# Nanobody recognition of a regulator of ribonuclease activity B domain

The target is a regulator of ribonuclease activity B domain-containing protein from Pseudomonadota.

Target sequence: MISFNLKADEIKSDSDFPDDENGRVLLQMKERGDDLSKPRKIDFVVIFLNHSSAELFASHFKKLGYEVIINNSKTIDTHPWDVIIQKNMIPTHRDITVFEDELGEYAATMSGRTDGWGGFVQQK

Starting nanobody, numbered sequentially along the chain: QVQLQESGGGLVQPGGSLRLSCAASGFGSYRSTMSWVRQAPGEGREWVSSIITRRGTTMYADSVKGRFTIARDNVKNTLYLLMDSLKSDDTAVYYCAKALFYSRDIDWYDYWGQGTQVTVSS

Folding the sequences together gives this model.
Amino acid sequence: MISFNLKADEIKSDSDFPDDENGRVLLQMKERGDDLSKPRKIDFVVIFLNHSSAELFASHFKKLGYEVIINNSKTIDTHPWDVIIQKNMIPTHRDITVFEDELGEYAATMSGRTDGWGGFVQQK
Amino acid sequence: QVQLQESGGGLVQPGGSLRLSCAASGFGSYRSTMSWVRQAPGEGREWVSSIITRRGTTMYADSVKGRFTIARDNVKNTLYLLMDSLKSDDTAVYYCAKALFYSRDIDWYDYWGQGTQVTVSS
């Protein structure tokens, strides 16, 4: 019998790696050898039309104790102001997605939106 | 869909300067590392320099620190390597590379250009 029952093994990954952008990225990191149980500083990017909105957003998260960087990246014409919220965390799908949703809800009140996240890969 | 194209290599005398360019297309930058990697004749690939695109942090191999400068033009989506005080040891094919994650480990680099030759020779 030729065994090709590998799809059953892949199905169990839905809870840790849902089939969305964050789940696919985290699964790719794990498959490449990242130890996802290790905490690391994660950059969360939020983008804004104007500098004043970026400053207000940044000020809010600075008051909450986050390290925050503001850049004019000019990468996205409609939202050239990047606010980078740095959070030391274990990068689980749930915690990344919950924090992105929190950032996005607040950003939307100021015509901003999230634009991804990143951090240094960690070896076992 | 991701494409990286290097240019600016050539023949230069010791002590000279060159500017390498890498035109990038086909991807966003929210978690990327862009890097220069070189390969001298008969040797393995050697990491040279990286930039973390959104953060702007730059990193250099000890062998090039103080002589080379990595820079990115976000508008043109172009990566540069400004090479000064070139030595014969810098002779290599220089590759532009991109990782979807922050890393200096070339095993994590997902996209590679075709390379541009730099020759430092009197």

All structures, and all judgments of whether an edit strengthens, weakens or maintains binding, come from computation rather than measurement.

## 1. R31P

R31P, in the binder's CDR1, is expected to enhance affinity over the starting design. The arginine lies against target V25 and hydrogen-bonds to the backbone of target W117. Proline instead rests on the target strand at G116 and W117. New hydrogen bonds join binder S29 to target D115, and the backbone of binder Y102 to that of target G119. The rigid ring may hold CDR1 in a shape that suits this strand. The edit is carried forward.

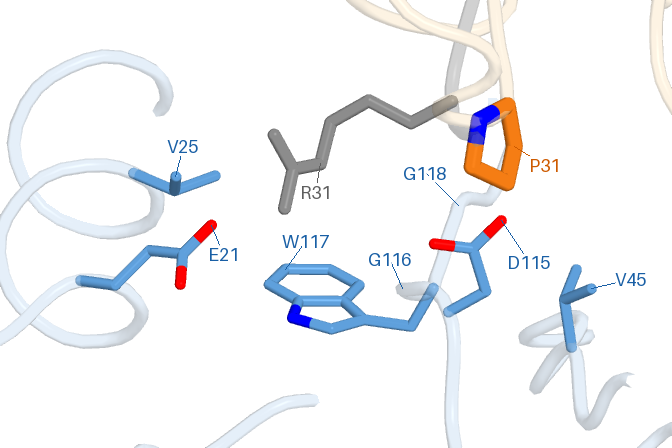
R31P near target V25, G116 and W117, with the old side chain in gray, the new one in orange and target residues in blue. Each close-up shows one of several predicted models, with close polar atoms joined by dashes; the text follows the consensus of the predictions, so the two can differ.

## 2. S29G

Also in CDR1, S29G is predicted to be severely damaging relative to the best design so far. Glycine lacks the hydroxyl that bonds to target D115, and the mutant cannot be placed reliably on the target. The missing bond need not be the cause: glycine also frees the backbone, which may disorder the loop.

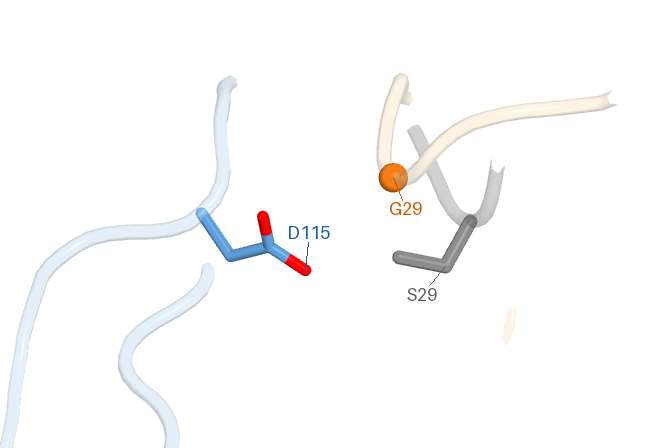
S29G beside target D115, with the mutant laid onto the earlier design's pose.

## 3. W108Q

The CDR3 edit W108Q is expected to reduce affinity sharply. Tryptophan covers target R32, G33 and D34, where a helix gives way to a loop, and reaches target V121. Glutamine only grazes R32, and the nanobody shifts, separating binder R55 from target I69 and binder F101 from target Q28. A small polar amide apparently cannot replace the broad face of the indole.

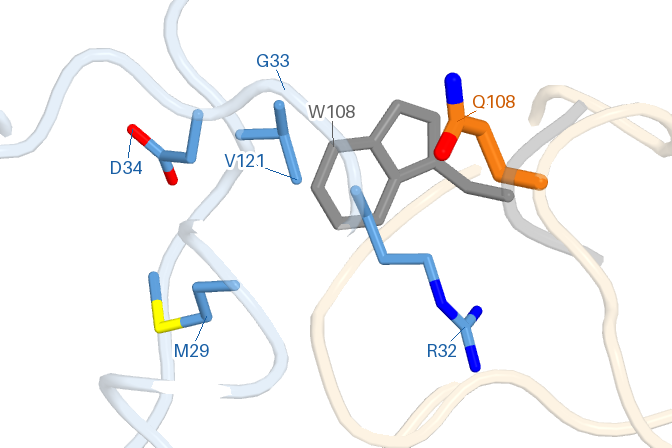
W108Q with target R32, G33, D34 and V121.

## 4. P31F and I52Y

Combining P31F in CDR1 with I52Y in CDR2 is predicted to be highly damaging. Phenylalanine keeps the proline's partners and adds target D43, V45 and G118, while tyrosine meets target F120 as isoleucine does. Elsewhere, binder S29, R55 and M59 lose their contacts with target D115, I69 and F120, respectively. The larger rings may gain surface by displacing their neighbors, though neither edit can be blamed individually.

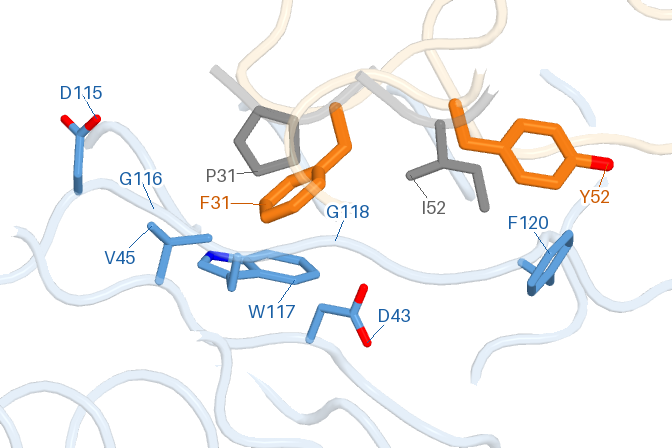
P31F and I52Y among target D43, V45, W117 and F120.

## 5. I52P and D110E

With I52P in CDR2 and D110E in CDR3, affinity is expected to be greatly reduced. In the best design so far, binder I52 touches target F120 and binder D110 forms a salt bridge with target R32. The mutant yields no dependable model of the complex. Proline could distort CDR2, or the longer glutamate could misplace its charge, but the two effects are not separated.

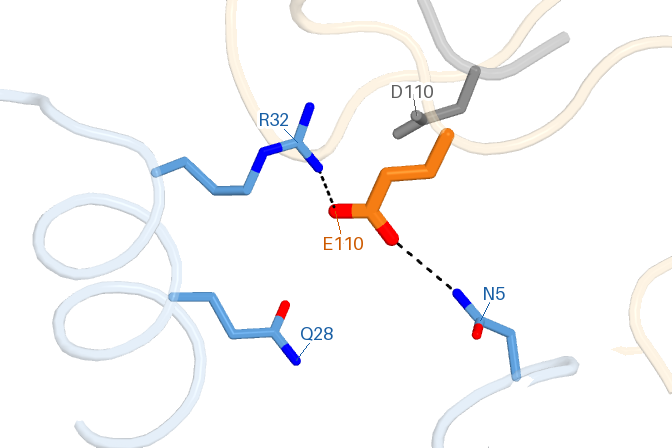
D110E with target N5, Q28 and R32.

## 6. R55H

R55H, in CDR2, is predicted to be advantageous. Arginine leans on target I69 and bonds through its backbone to target N71. Histidine keeps I69, adds target I84 and hydrogen-bonds to target D43. Its compact, polar ring seems well suited to a strand surface where an acid lies beside hydrophobic side chains.

Binder Y30 also gains a bond to the backbone of target W117, and binder R54 reaches target T75. The bonds gained with R31P disappear, so the one between binder S29 and target D115 appears dispensable. The best design so far now carries R31P and R55H.

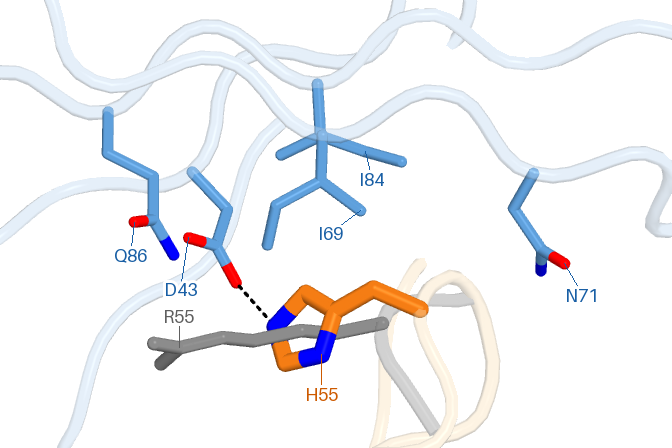
R55H beside target D43, I69, N71 and I84.

## 7. I52Y and Y102S

The mutant pairing I52Y with the CDR3 edit Y102S is expected to have far lower affinity. Binder Y102 hydrogen-bonds to target D43, lies along target G118, G119 and F120, and pairs backbone to backbone with target V121. Glycines let a ring approach the main chain closely, and serine would probably leave that space empty. However, the mutant's binding geometry is uncertain, and I52Y, which also features in mutant 4, may contribute by altering the contact with F120.

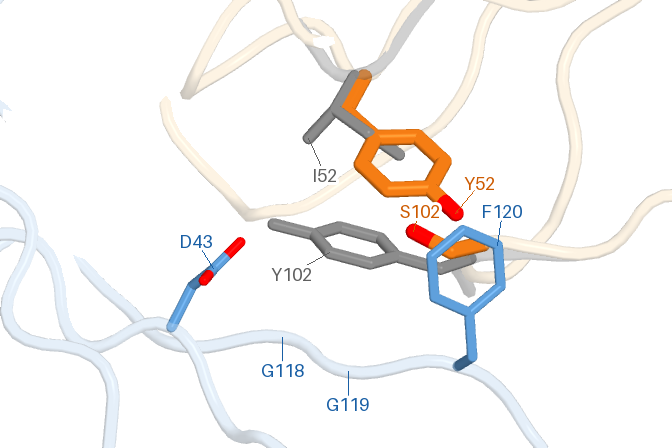
Y102S and I52Y laid onto the earlier design's pose, with target D43, G118, G119 and F120.

## 8. Y30M

Y30M in CDR1 is predicted to be tolerated, with little change either way. Tyrosine sits against target G116 and W117 and hydrogen-bonds to the latter, whereas methionine only brushes W117. Other contacts may compensate: binder S29 regains target D115, binder P31 meets target V45, and binder Y102 recovers its backbone bond to target G119. Offering no advantage, the edit is not kept.

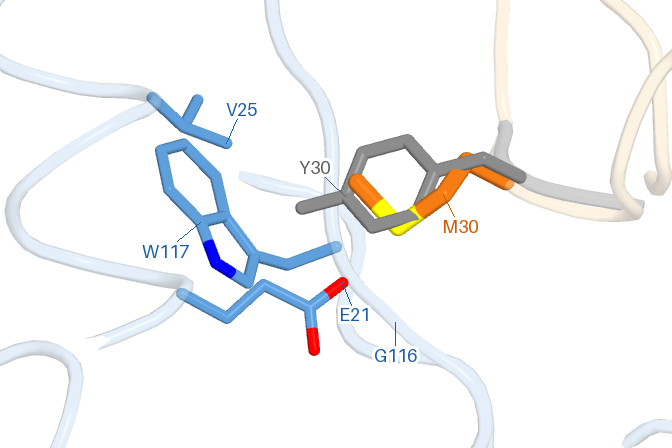
Y30M near target E21, V25, G116 and W117.

## 9. W108E

For W108E, the expectation is a steep reduction in affinity. The tryptophan contacts target R32, D34 and V121, and without it no convincing bound arrangement emerges. Glutamate might seem a natural partner for R32, but it gives up a large nonpolar surface and would bring negative charge near D34. Either could outweigh a possible salt bridge.

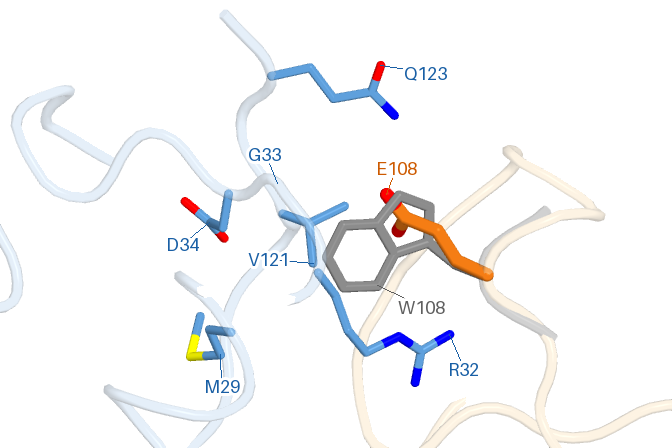
W108E laid onto the earlier design's pose, near target R32, D34 and V121.

## 10. W108M

At the same position, W108M is predicted to be damaging, though less so than the polar replacements. Methionine still lies against target R32 and V121, but loses target D34 and the backbone hydrogen bond to R32. In CDR1, binder Y30 gives up its bonds to target W117. Together, the three replacements suggest that a hydrophobic chain does part of the job here, while the wide, flat indole does it better.

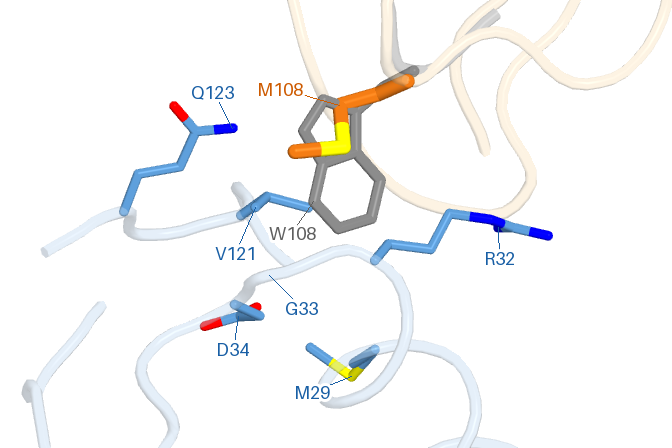
W108M with target M29, R32, D34 and V121.

## 11. S29K and Y30R

Together, the CDR1 edits S29K and Y30R are expected to leave affinity about the same. Serine has only marginal contacts in the best design so far, and lysine settles against target T75. Arginine preserves the tyrosine's bond to the backbone of target W117 and reaches target V25. Gains and losses elsewhere may balance, as binder P31 trades target G116 for V45 and binder I52 leaves target F120. The pair is not retained, but it shows that serine is replaceable, which favors flexibility as the explanation for S29G.

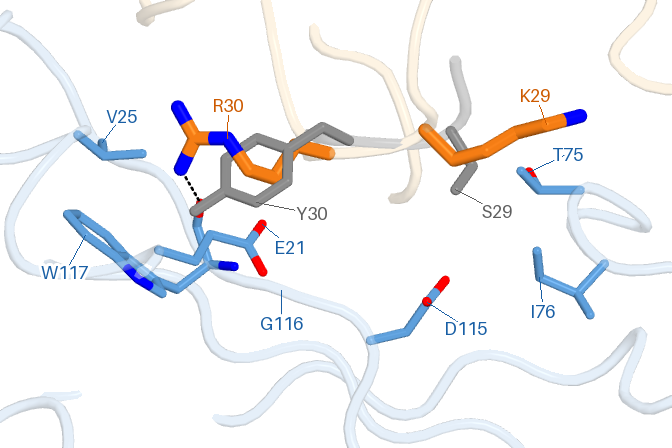
S29K and Y30R among target V25, T75, D115 and W117.

## 12. F101D

F101D, in CDR3, is predicted to be very damaging. Phenylalanine nestles against Q28 and M29 of a target helix and V121 of a target loop. The aspartate mutant has no trustworthy placement, so its contacts are unknown. Burying a short, charged group against methionine and valine would probably cost hydration and return little.

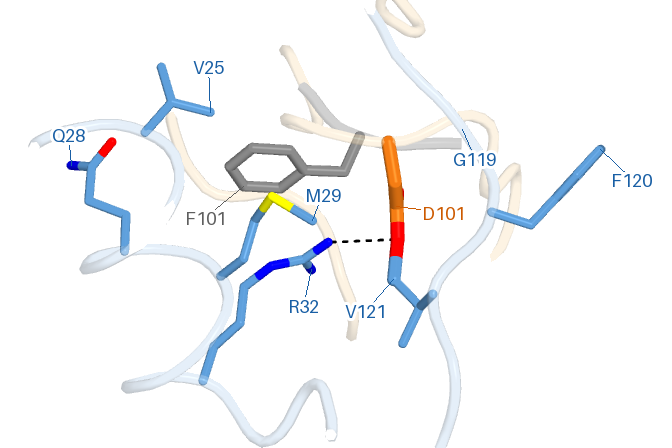
F101D near target V25, Q28, M29 and V121.

## 13. H55F and F101M

H55F in CDR2 and F101M in CDR3 are jointly expected to reduce affinity substantially. Phenylalanine at binder position 55 touches target D43, N71 and I84, but cannot supply histidine's hydrogen bond to D43. Methionine at binder position 101 keeps target M29 while exchanging Q28 and V121 for W117 and G118. Binder Y30 also loses its bonds to target W117. Either edit could be responsible, and simply offering hydrophobic groups at both sites appears insufficient.

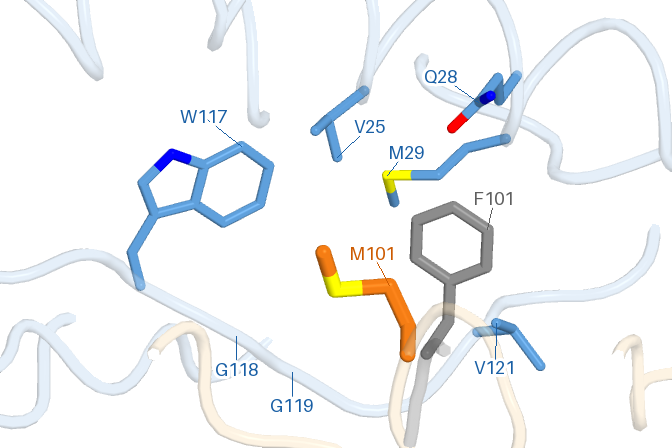
F101M with target Q28, M29, W117, G118 and V121.

## 14. H55Y

The single edit H55Y is predicted to be strongly damaging. Local contacts do not explain this, since tyrosine retains the hydrogen bond to target D43 and still meets target I69 and I84. The losses lie in CDR1, where binder Y30 no longer bonds to target W117 and binder P31 leaves target G116. The same losses accompany H55F, hinting that a larger ring strains the overall fit, although similar ones are tolerated in other mutants.

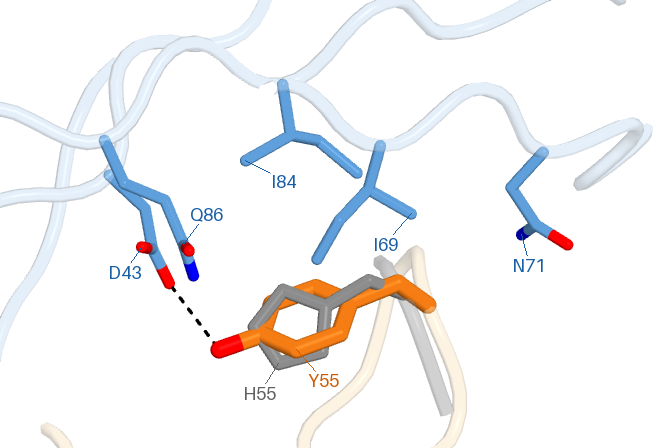
H55Y beside target D43, I69 and I84.

## 15. S103V

S103V in CDR3 is expected to reduce affinity. Serine and valine both make only glancing contact with target F120 and V121, so the interface offers no clear reason. One possibility is that branched valine disfavors the loop shape that presents binder F101 and Y102.

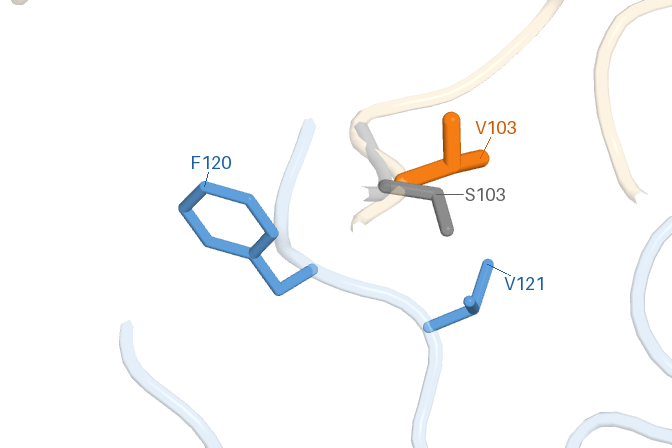
S103V next to target F120 and V121.

## 16. Y30R and R104W

Making Y30R in CDR1 along with R104W in CDR3 is expected to enhance affinity. Binder R30 again lies against target V25 and bonds to the backbone of target W117. At binder position 104, arginine scarcely reaches target F120, whereas tryptophan rests against it. Binder S29 and R54 gain hydrogen bonds to target D115 and T75, respectively, while binder M59 leaves F120 and binder D105 loses its bond to target Q123.

The new aromatic contact is a plausible source of the gain, given the neutral result for Y30R with S29K, but neither edit is tested alone. Both are carried forward.

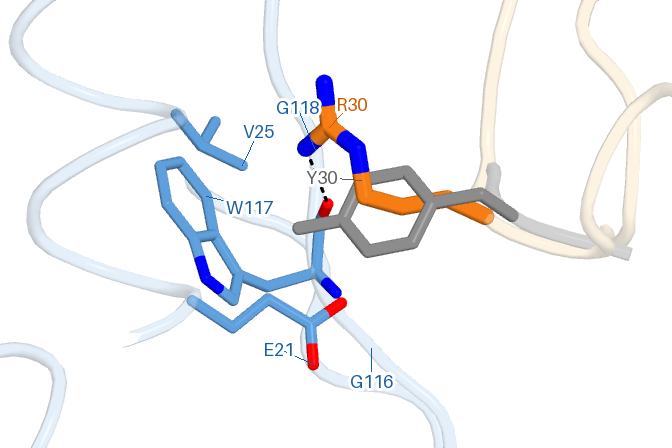
Y30R near target E21, V25 and W117.

## 17. R54Y and W104P

R54Y in CDR2, combined with W104P in CDR3, is predicted to be severely damaging. Binder R54 forms salt bridges with target D82 and D115. Tyrosine stays in that site and hydrogen-bonds to D115, but has no positive charge to offer the acids. Proline gives up the tryptophan's contact with target F120 and may also bend CDR3. Either change could account for the result, and neither is kept.

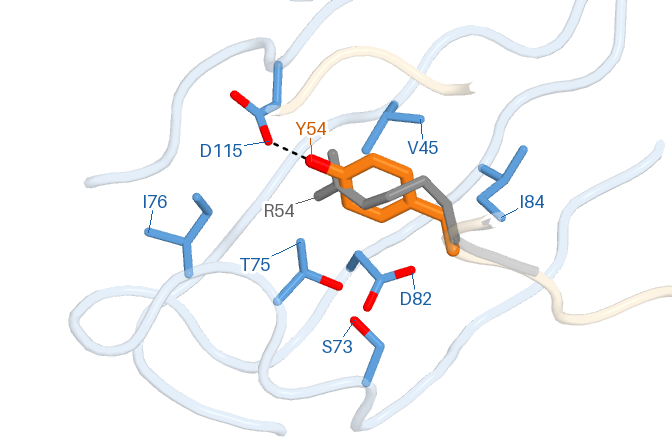
R54Y among target V45, T75, D82 and D115.

## What the target asks of a binder

The best design overall is mutant 16, which carries Y30R, R31P, R55H and R104W. It has a confidently modelled interface and is predicted to bind far better than the starting nanobody.

Final sequence: QVQLQESGGGLVQPGGSLRLSCAASGFGSRPSTMSWVRQAPGEGREWVSSIITRHGTTMYADSVKGRFTIARDNVKNTLYLLMDSLKSDDTAVYYCAKALFYSWDIDWYDYWGQGTQVTVSS

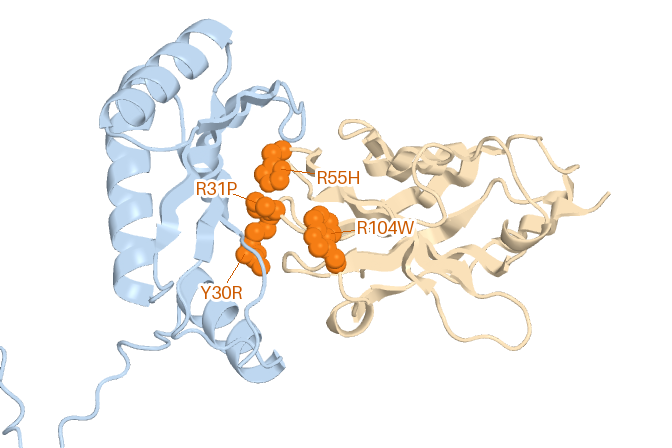
The final complex, with the target in pale blue, the binder in pale orange and side chains that differ from the start as orange spheres.

The predictions favor an aromatic CDR3. Binder F101 fits against target Q28, M29 and V121, binder Y102 lies along target G118 to F120 while bonding to D43, and binder W108 covers target R32 to D34. The evidence is clearest for W108, where every replacement tried is predicted to be damaging. Binder W104 adds a ring against target F120, though its support, like that for Y102, comes from paired edits.

Around these rings, the models favor closely matched polar groups. Binder position 55 prefers compact histidine beside target D43, I69 and I84. Binder R54 pairs with target D82 and D115, and binder D110 with target R32, although neither is varied alone. In CDR1, proline is favored at position 31, while position 30 accepts tyrosine, methionine or arginine.

The predictions argue against acidic residues at binder positions 101 and 108, tyrosine at 55, glycine at 29 and valine at 103. They also give no support for replacing binder I52, since every pair of edits that does so fares much worse.